# Mutations in a minibinder designed against ribonuclease VapC

The starting design was an 82-residue helical minibinder that lay against ribonuclease VapC mainly through its first helix.

Target sequence: MNELTFVDTNVLVYCRDADERDKQPGAQAWLEALWRFRTGRVSIQVLAEYYVTVTRKLDPGLSVDRARADVATLRAWRPAALDYGALEAAWTIQNRHRLSWWDALIVAAAQRLGCRYLLSEDFQDRQRFEELEVINPFLHAPEKILGLP

Starting design: MSEEDEEYDLAHLRHMADNIIMGGIGQAKHLIELAREAAKSGSEEKLREVEELYEKIIRDLDRALEDYLDLVIEVAEKRRAQ

Structure prediction before any mutation:
């Protein structure tokens, strides 16, 4: 069984940021690999942050229609809900690792989904949260990390 | 094949198409900027860089479209086998 990878918000944003000449291709390559192997995961929190970022913060940004289409496409990854158990898991992670609340929620979602990897530029590359390992997508090719032909 | 697998395959095709389009927009912007610099300077080195980038963009687009069409065929054949 292929290992699961949780995708942080900014990786999704880079896929749509035409001005990020170096990061856009890298982010897109990672997403394509995760689509092909059916091992990509996200949460409702990630999708909500993506929507706000690409419609209100990115310049040039995406139309509301495009952003909603992107979110709808990722429904196929069965995004994890933000339920009360996620909050309790995040409290424990925040205390143990002294993360911001929003970062603790990301780590909690990845752990609760059983992900091996957290794909993110914002956490320290190769940092571990128990069995979860942070991978910076711009330092590591998907083929090397995912161990597939 | 389950209806869930069909929805996933179609979503994958949509995502791949969107990446091709958005990646193409980014590469076009990069090429245009480099070409304007080359025209402004008259530098043969910069013109050579423009030609090399153009050739890379064409190779990358060809490969991406081929991958897209391969997935289209694979998904279509799954539907016919049901």
């Amino acid at each position: 069984m292929n290992e699961l990878t949780f995708v942080d918000t900014n990786v999704l944003v880079y896929c749509r940021d035409a001005d990020e000449r170096d990061k856009q291709p890298g982010a897109q390559a990672w997403l394509e690999a995760l689509w092909r192997f059916r091992t990509g995961r996200v949460s409702i929190q990630v999708l909500a942050e993506y929507y706000v970022t690409v419609t209100r913060k990115l310049d040039p940004g995406l139309s509301v229609d495009r952003a909603r289409a992107d979110v709808a496409t990722l429904r196929a990854w069965r995004p994890a809900a933000l339920d009360y158990g996620a909050l309790e898991a995040a409290w424990t992670i925040q205390n143990r690792h002294r993360l911001s609340w929003w970062d603790a929620l990301i780590v909690a979602a990845a752990q609760r989904l059983g992900c091996r990897y957290l794909l993110s530029e914002d956490f320290q590359d190769r940092q571990r949260f128990e069995e979860l390992e942070v991978i910076n997508p711009f330092l590591h090719a998907p083929e090397k990390i995912l161990g597939l032909p | 094949m389950s209806e869930e697998d069909e929805e996933y395959d179609l979503a994958h095709l949509r995502h791949m198409a969107d990446n091709i389009i958005m990646g193409g927009i980014g590469q076009a912007k990069h090429l245009i900027e480099l070409a304007r610099e080359a025209a402004k300077s008259g530098s043969e080195e910069k013109l050579r860089e423009v030609e090399e980038l153009y050739e890379k963009i064409i190779r990358d687009l060809d490969r991406a479209l081929e991958d897209y069409l391969d997935l289209v065929i694979e998904v279509a054949e799954k539907r016919r086998a049901q």

Near the binder's N terminus, Glu4, Asp5 and Asp9 formed salt bridges with target arginines. Binder residues Tyr8, Ala11, His12 and His15 gathered around the target's Trp35, and the helix continued past target Arg16 to the loop bearing Asp19 and Arg21. All structures and effects on binding described here were computed, not measured. Each variant was compared with the parent, the best design up to that point.

## The middle and far end of binder helix 1

The first variant was H15W+H30W. His15 had packed against target Leu31 and Trp35, hydrogen bonding to the latter, and His30 had rested on target Arg21. The pair was predicted to favor complex formation and became the parent. Trp15 lost the hydrogen bond but extended its packing to target Leu12, Cys15, Arg16, Asp70, Thr73 and Leu74, while Trp30 stayed on Arg21. A more hydrophobic ring may suit the partly nonpolar site around position 15, although neither mutation was tested alone.

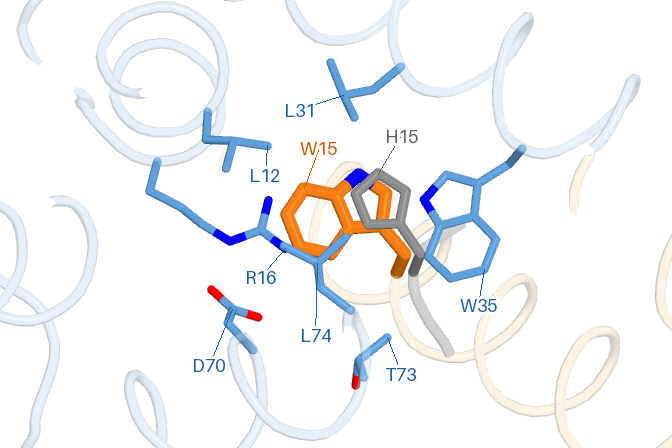
H15W, with the old side chain in gray, the new one in orange, and target residues including Leu31, Trp35 and Leu74 in blue. In every panel, a dashed line is a polar contact in that particular model; the text counts only contacts that most of the models share.

M22Y replaced a methionine that lay against target Arg16. Predicted binding was on par with that of the parent. Tyr22 kept this contact and added packing on target Leu62 and a backbone hydrogen bond with Gln24, to no evident benefit.

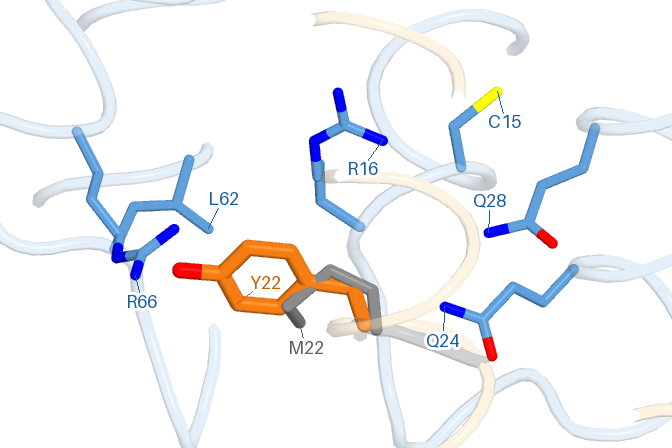
M22Y with target Arg16, Gln24 and Leu62.

M16Q altered a residue that packed on target Glu32. Modeling suggested that the binder retained its affinity. Gln16 only grazed Glu32, so the original contact probably contributed little.

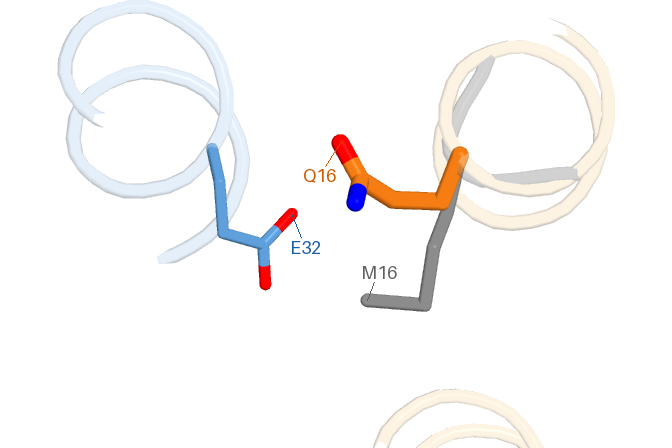
M16Q beside target Glu32.

In I21T+K29R, the isoleucine had lightly touched target Arg66 and the lysine had formed a salt bridge with target Asp19. The mutations left predicted binding essentially unchanged. Thr21 made no persistent contact, and Arg29 merely brushed target Pro60. Binder Met22 gained packing on Leu62 and Arg66, perhaps offsetting the loss of the salt bridge and of the binder's contacts with Leu12 and the Gln28 backbone hydrogen bond.

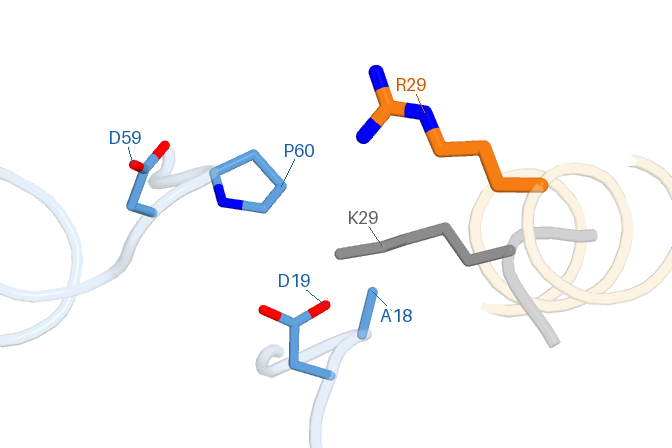
K29R near target Asp19, Asp59 and Pro60.

## Around target Trp35 and the flanking arginines

A11Q lengthened a small side chain that sat against target Trp35. The computed affinity roughly equaled that of the parent. Gln11 additionally packed on target Thr73 and Ala76 and hydrogen bonded to Thr73. The cost of stripping water from the amide may have canceled these gains.

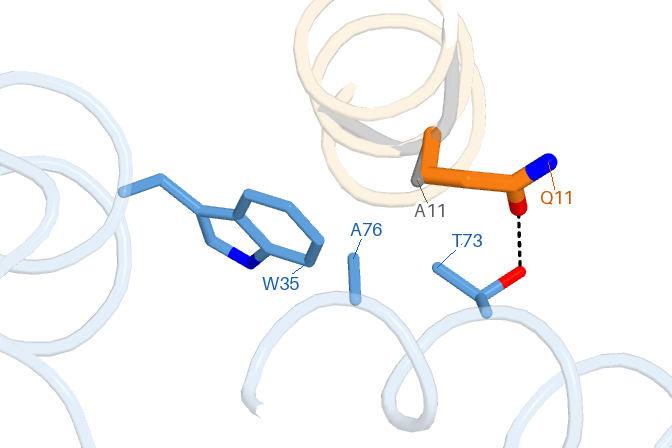
A11Q with target Trp35, Thr73 and Ala76.

D5A removed a carboxylate paired with target Arg38. This form was expected to grip the target about as tightly as the parent. Ala5 scarcely reached Arg38, but binder Asp9 also paired with that arginine and may have sufficed.

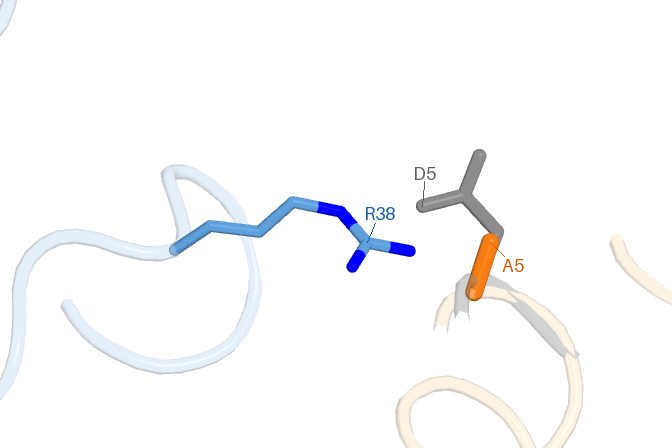
D5A next to target Arg38.

D18E+K29V changed two charged residues: Asp18 had bridged to target Arg66 while lying near the like-charged Asp70, and Lys29 had paired with target Asp19. The combination likely left complex formation unaffected. Glu18 kept its bridge, packed on target Arg16 and no longer crowded Asp70. Val29 had no lasting contact, and binder Glu4 lost its bridge to Arg78. These changes were either minor or mutually compensating.

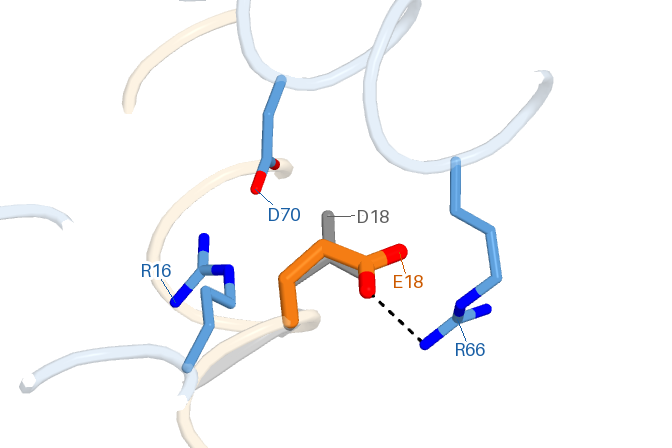
D18E among target Arg16, Arg66 and Asp70.

E4Q+A11Q combined mutations at the glutamate paired with target Arg78 and the alanine on target Trp35. Modeled binding was comparable to that of the parent. Gln4 disengaged, Gln11 repeated its earlier contacts, and binder Asn19 lost its backbone hydrogen bond with Gln28. Because A11Q alone had been neutral, the Glu4 salt bridge appeared dispensable.

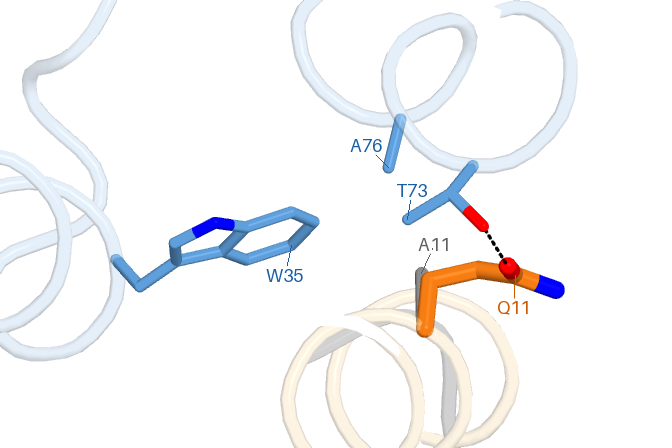
A11Q, from the E4Q+A11Q variant, with target Trp35, Thr73 and Ala76.

## Binder position 8

Y8M replaced a tyrosine that packed on target Trp35, Arg38 and Ala76 and hydrogen bonded to the Trp35 backbone. Modeling suggested that the binder lost affinity. Met8 touched the same residues but lacked the hydrogen bond, implying that the hydroxyl, the rigid ring or both mattered beyond simple bulk.

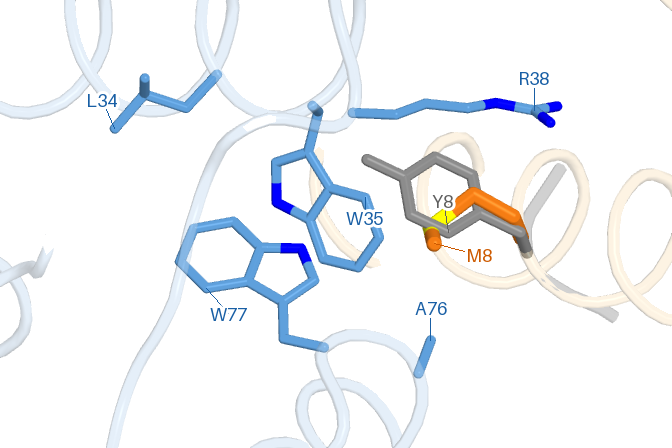
Y8M with target Trp35, Arg38 and Ala76.

Y8P exchanged the same tyrosine for proline. This mutation was predicted to weaken binding severely. Pro8 contacted only target Arg38, and the salt bridges of binder Glu4 and Asp5 disappeared. Proline cannot donate a helical backbone hydrogen bond, so it probably disturbed the start of the helix as well as removing the tyrosine's contacts.

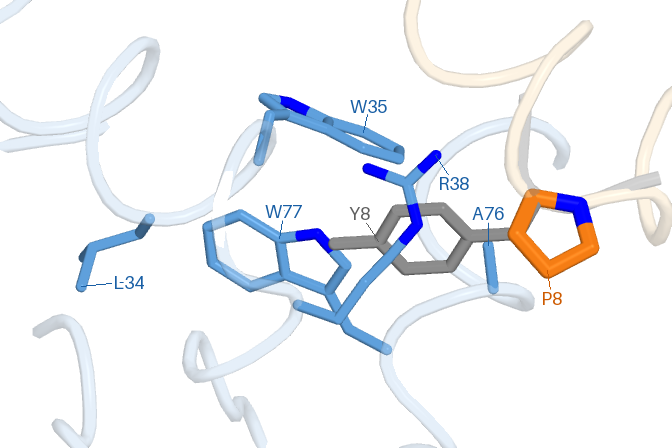
Y8P beside target Trp35, Arg38 and Ala76.

## The face near target Arg16

In R14K+W15F, the arginine had made glancing contact with target Ala69 and Thr73, and the tryptophan had spanned the site from target Leu12 to Leu74. The predicted affinity approximately matched that of the parent. Lys14 remained marginal, and Phe15 packed only on Leu31 and Trp35. The wider reach of tryptophan thus seemed unnecessary, and a hydrophobic ring against these two residues may be enough.

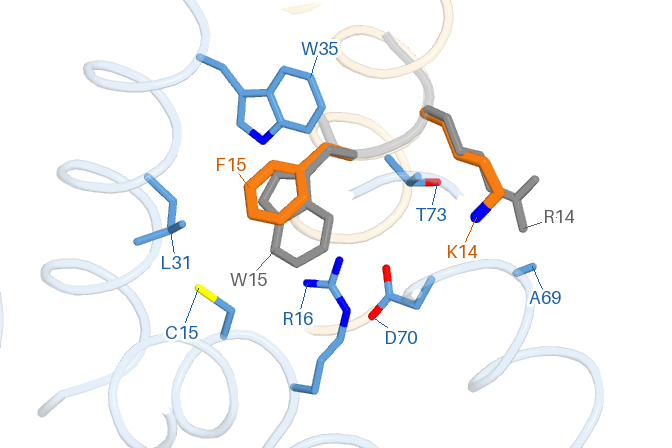
W15F and R14K with target Leu31, Trp35, Ala69 and Thr73.

N19S shortened a residue that hydrogen bonded to target Arg16 and engaged Gln28 through packing and a backbone hydrogen bond. The N19S form was predicted to grip the target more tightly and became the parent. Ser19 preserved the same interactions, and binder Glu33 came near the like-charged target Asp19, so the contacts did not explain the gain. The smaller side chain may simply have fitted more comfortably.

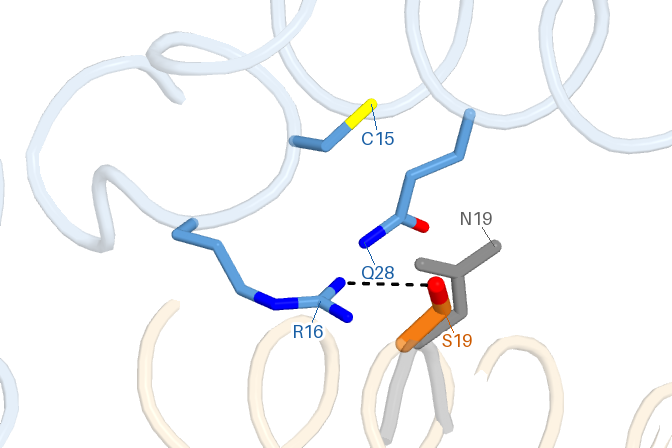
N19S with target Cys15, Arg16 and Gln28.

M16Q+D18V altered Met16, by then only skimming target Glu32, and Asp18, which lay between target Arg66 and Asp70. The pair likely had little effect on complex formation. Gln16 stayed peripheral, and Val18 packed on Arg16 and Arg66. New packing and relief of repulsion from Asp70 may have balanced the lost salt bridge.

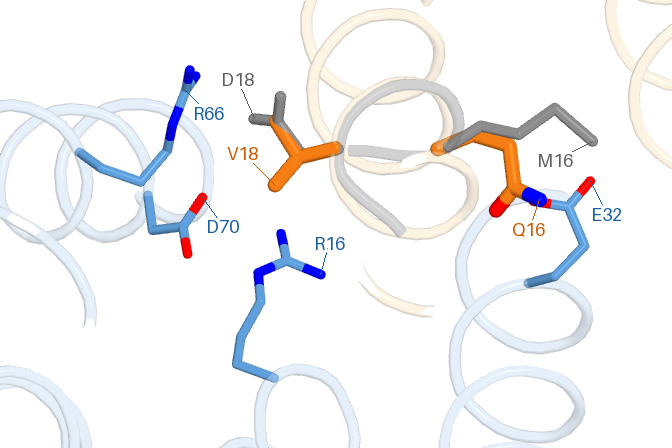
D18V and M16Q with target Arg16, Glu32, Arg66 and Asp70.

## Along target Glu32 to Arg38 and the opposite edge

Y8V+E74S replaced the tyrosine on target Trp35, Arg38 and Ala76, together with a helix 2 glutamate that bridged to target Arg36. Predicted binding was worse than that of the parent. Val8 reached only Arg38, Ser74 made no stable contact, and binder Trp15, Ser19 and Lys29 each lost an interaction. The result agreed with the other Tyr8 replacements, though E74S may have contributed.

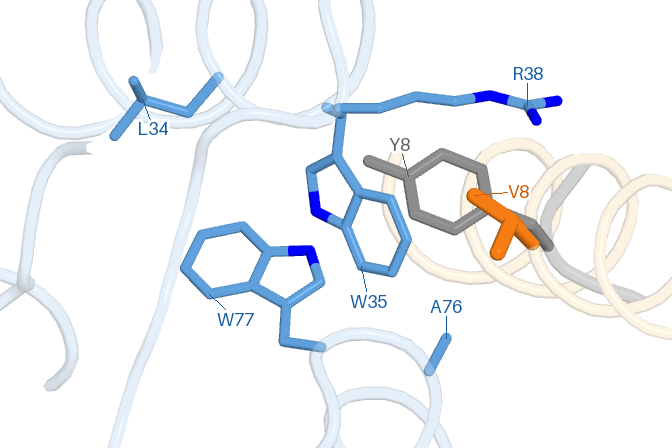
Y8V near target Trp35, Arg38 and Ala76.

M22Y was tested again, now alongside Ser19, with the methionine still resting on target Arg16. Modeling suggested that affinity was maintained. Tyr22 again reached target Leu62 and Gln24, while binder Lys29 lost its packing on Pro60. The position appeared to accommodate a ring without needing one.

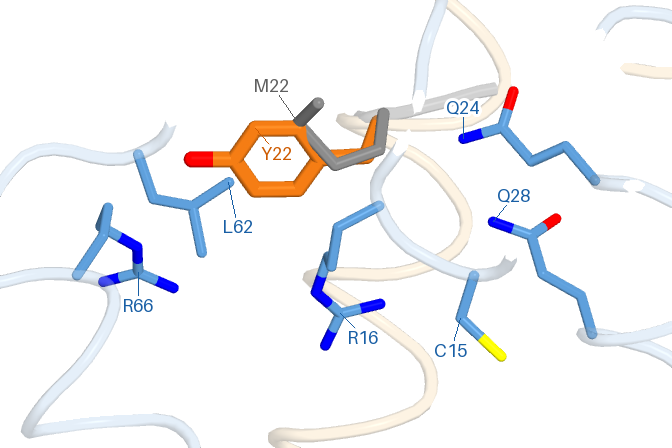
M22Y in the Ser19 parent, with target Arg16, Gln24 and Leu62.

In H12I+K29R, the histidine had hydrogen bonded to target Glu32 and packed on Glu32, Trp35 and Arg36. The lysine had bridged to target Asp19, hydrogen bonded to the Asp59 backbone and packed on Pro60. The mutations weakened predicted binding. Ile12 kept only Trp35 and Arg29 only Pro60. Elsewhere in the binder, Arg14 gained a hydrogen bond to Thr73, Glu33 lost a bridge to Arg21, and Asp67 approached the like-charged Glu32. Earlier tolerance of K29R pointed toward His12 as the cause, but that test involved a different parent and neither mutation was isolated.

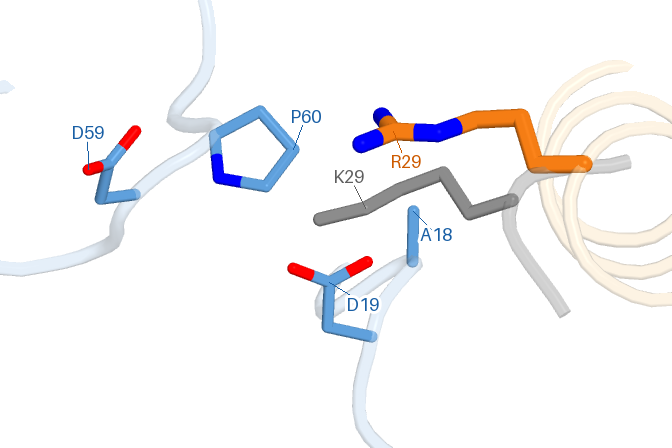
K29R, from the H12I+K29R variant, with target Asp19, Asp59 and Pro60.

## The interface as a whole

The best design carried H15W+H30W+N19S. Its complex was modeled with confidence, and it was predicted to bind far better than the starting design.

Final design: MSEEDEEYDLAHLRWMADSIIMGGIGQAKWLIELAREAAKSGSEEKLREVEELYEKIIRDLDRALEDYLDLVIEVAEKRRAQ

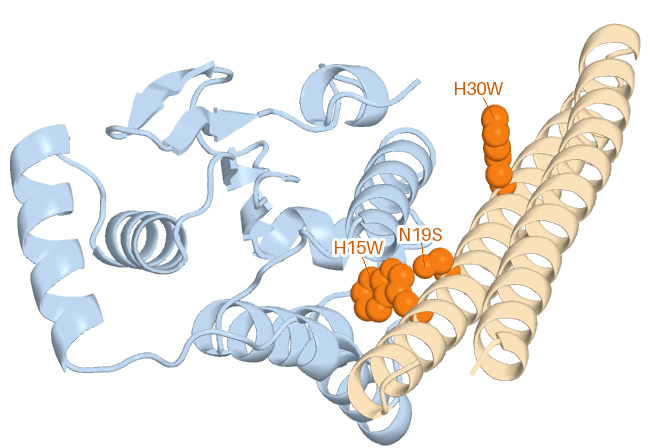
The final complex, with the target in pale blue, the binder in pale orange, and side chains that differ from the start as orange spheres.

The predictions favored a continuous helix centered on target Trp35. On the binder, they favored tyrosine at position 8 for packing and a hydrogen bond to the target backbone, a hydrophobic aromatic at 15 against Leu31 and Trp35, and serine over asparagine at 19 between Arg16 and Gln28. Histidine at 12, which hydrogen bonded to Glu32, seemed worth keeping, as did Trp30 on Arg21, although neither contribution was isolated.

Binder positions 11, 16, 18 and 22 were permissive, and extra contacts there brought no predicted gain. The salt bridges from positions 4, 5 and 18 appeared individually expendable. The changes to avoid were replacing Tyr8, above all with proline, and removing the polar contacts of His12 and Lys29 together.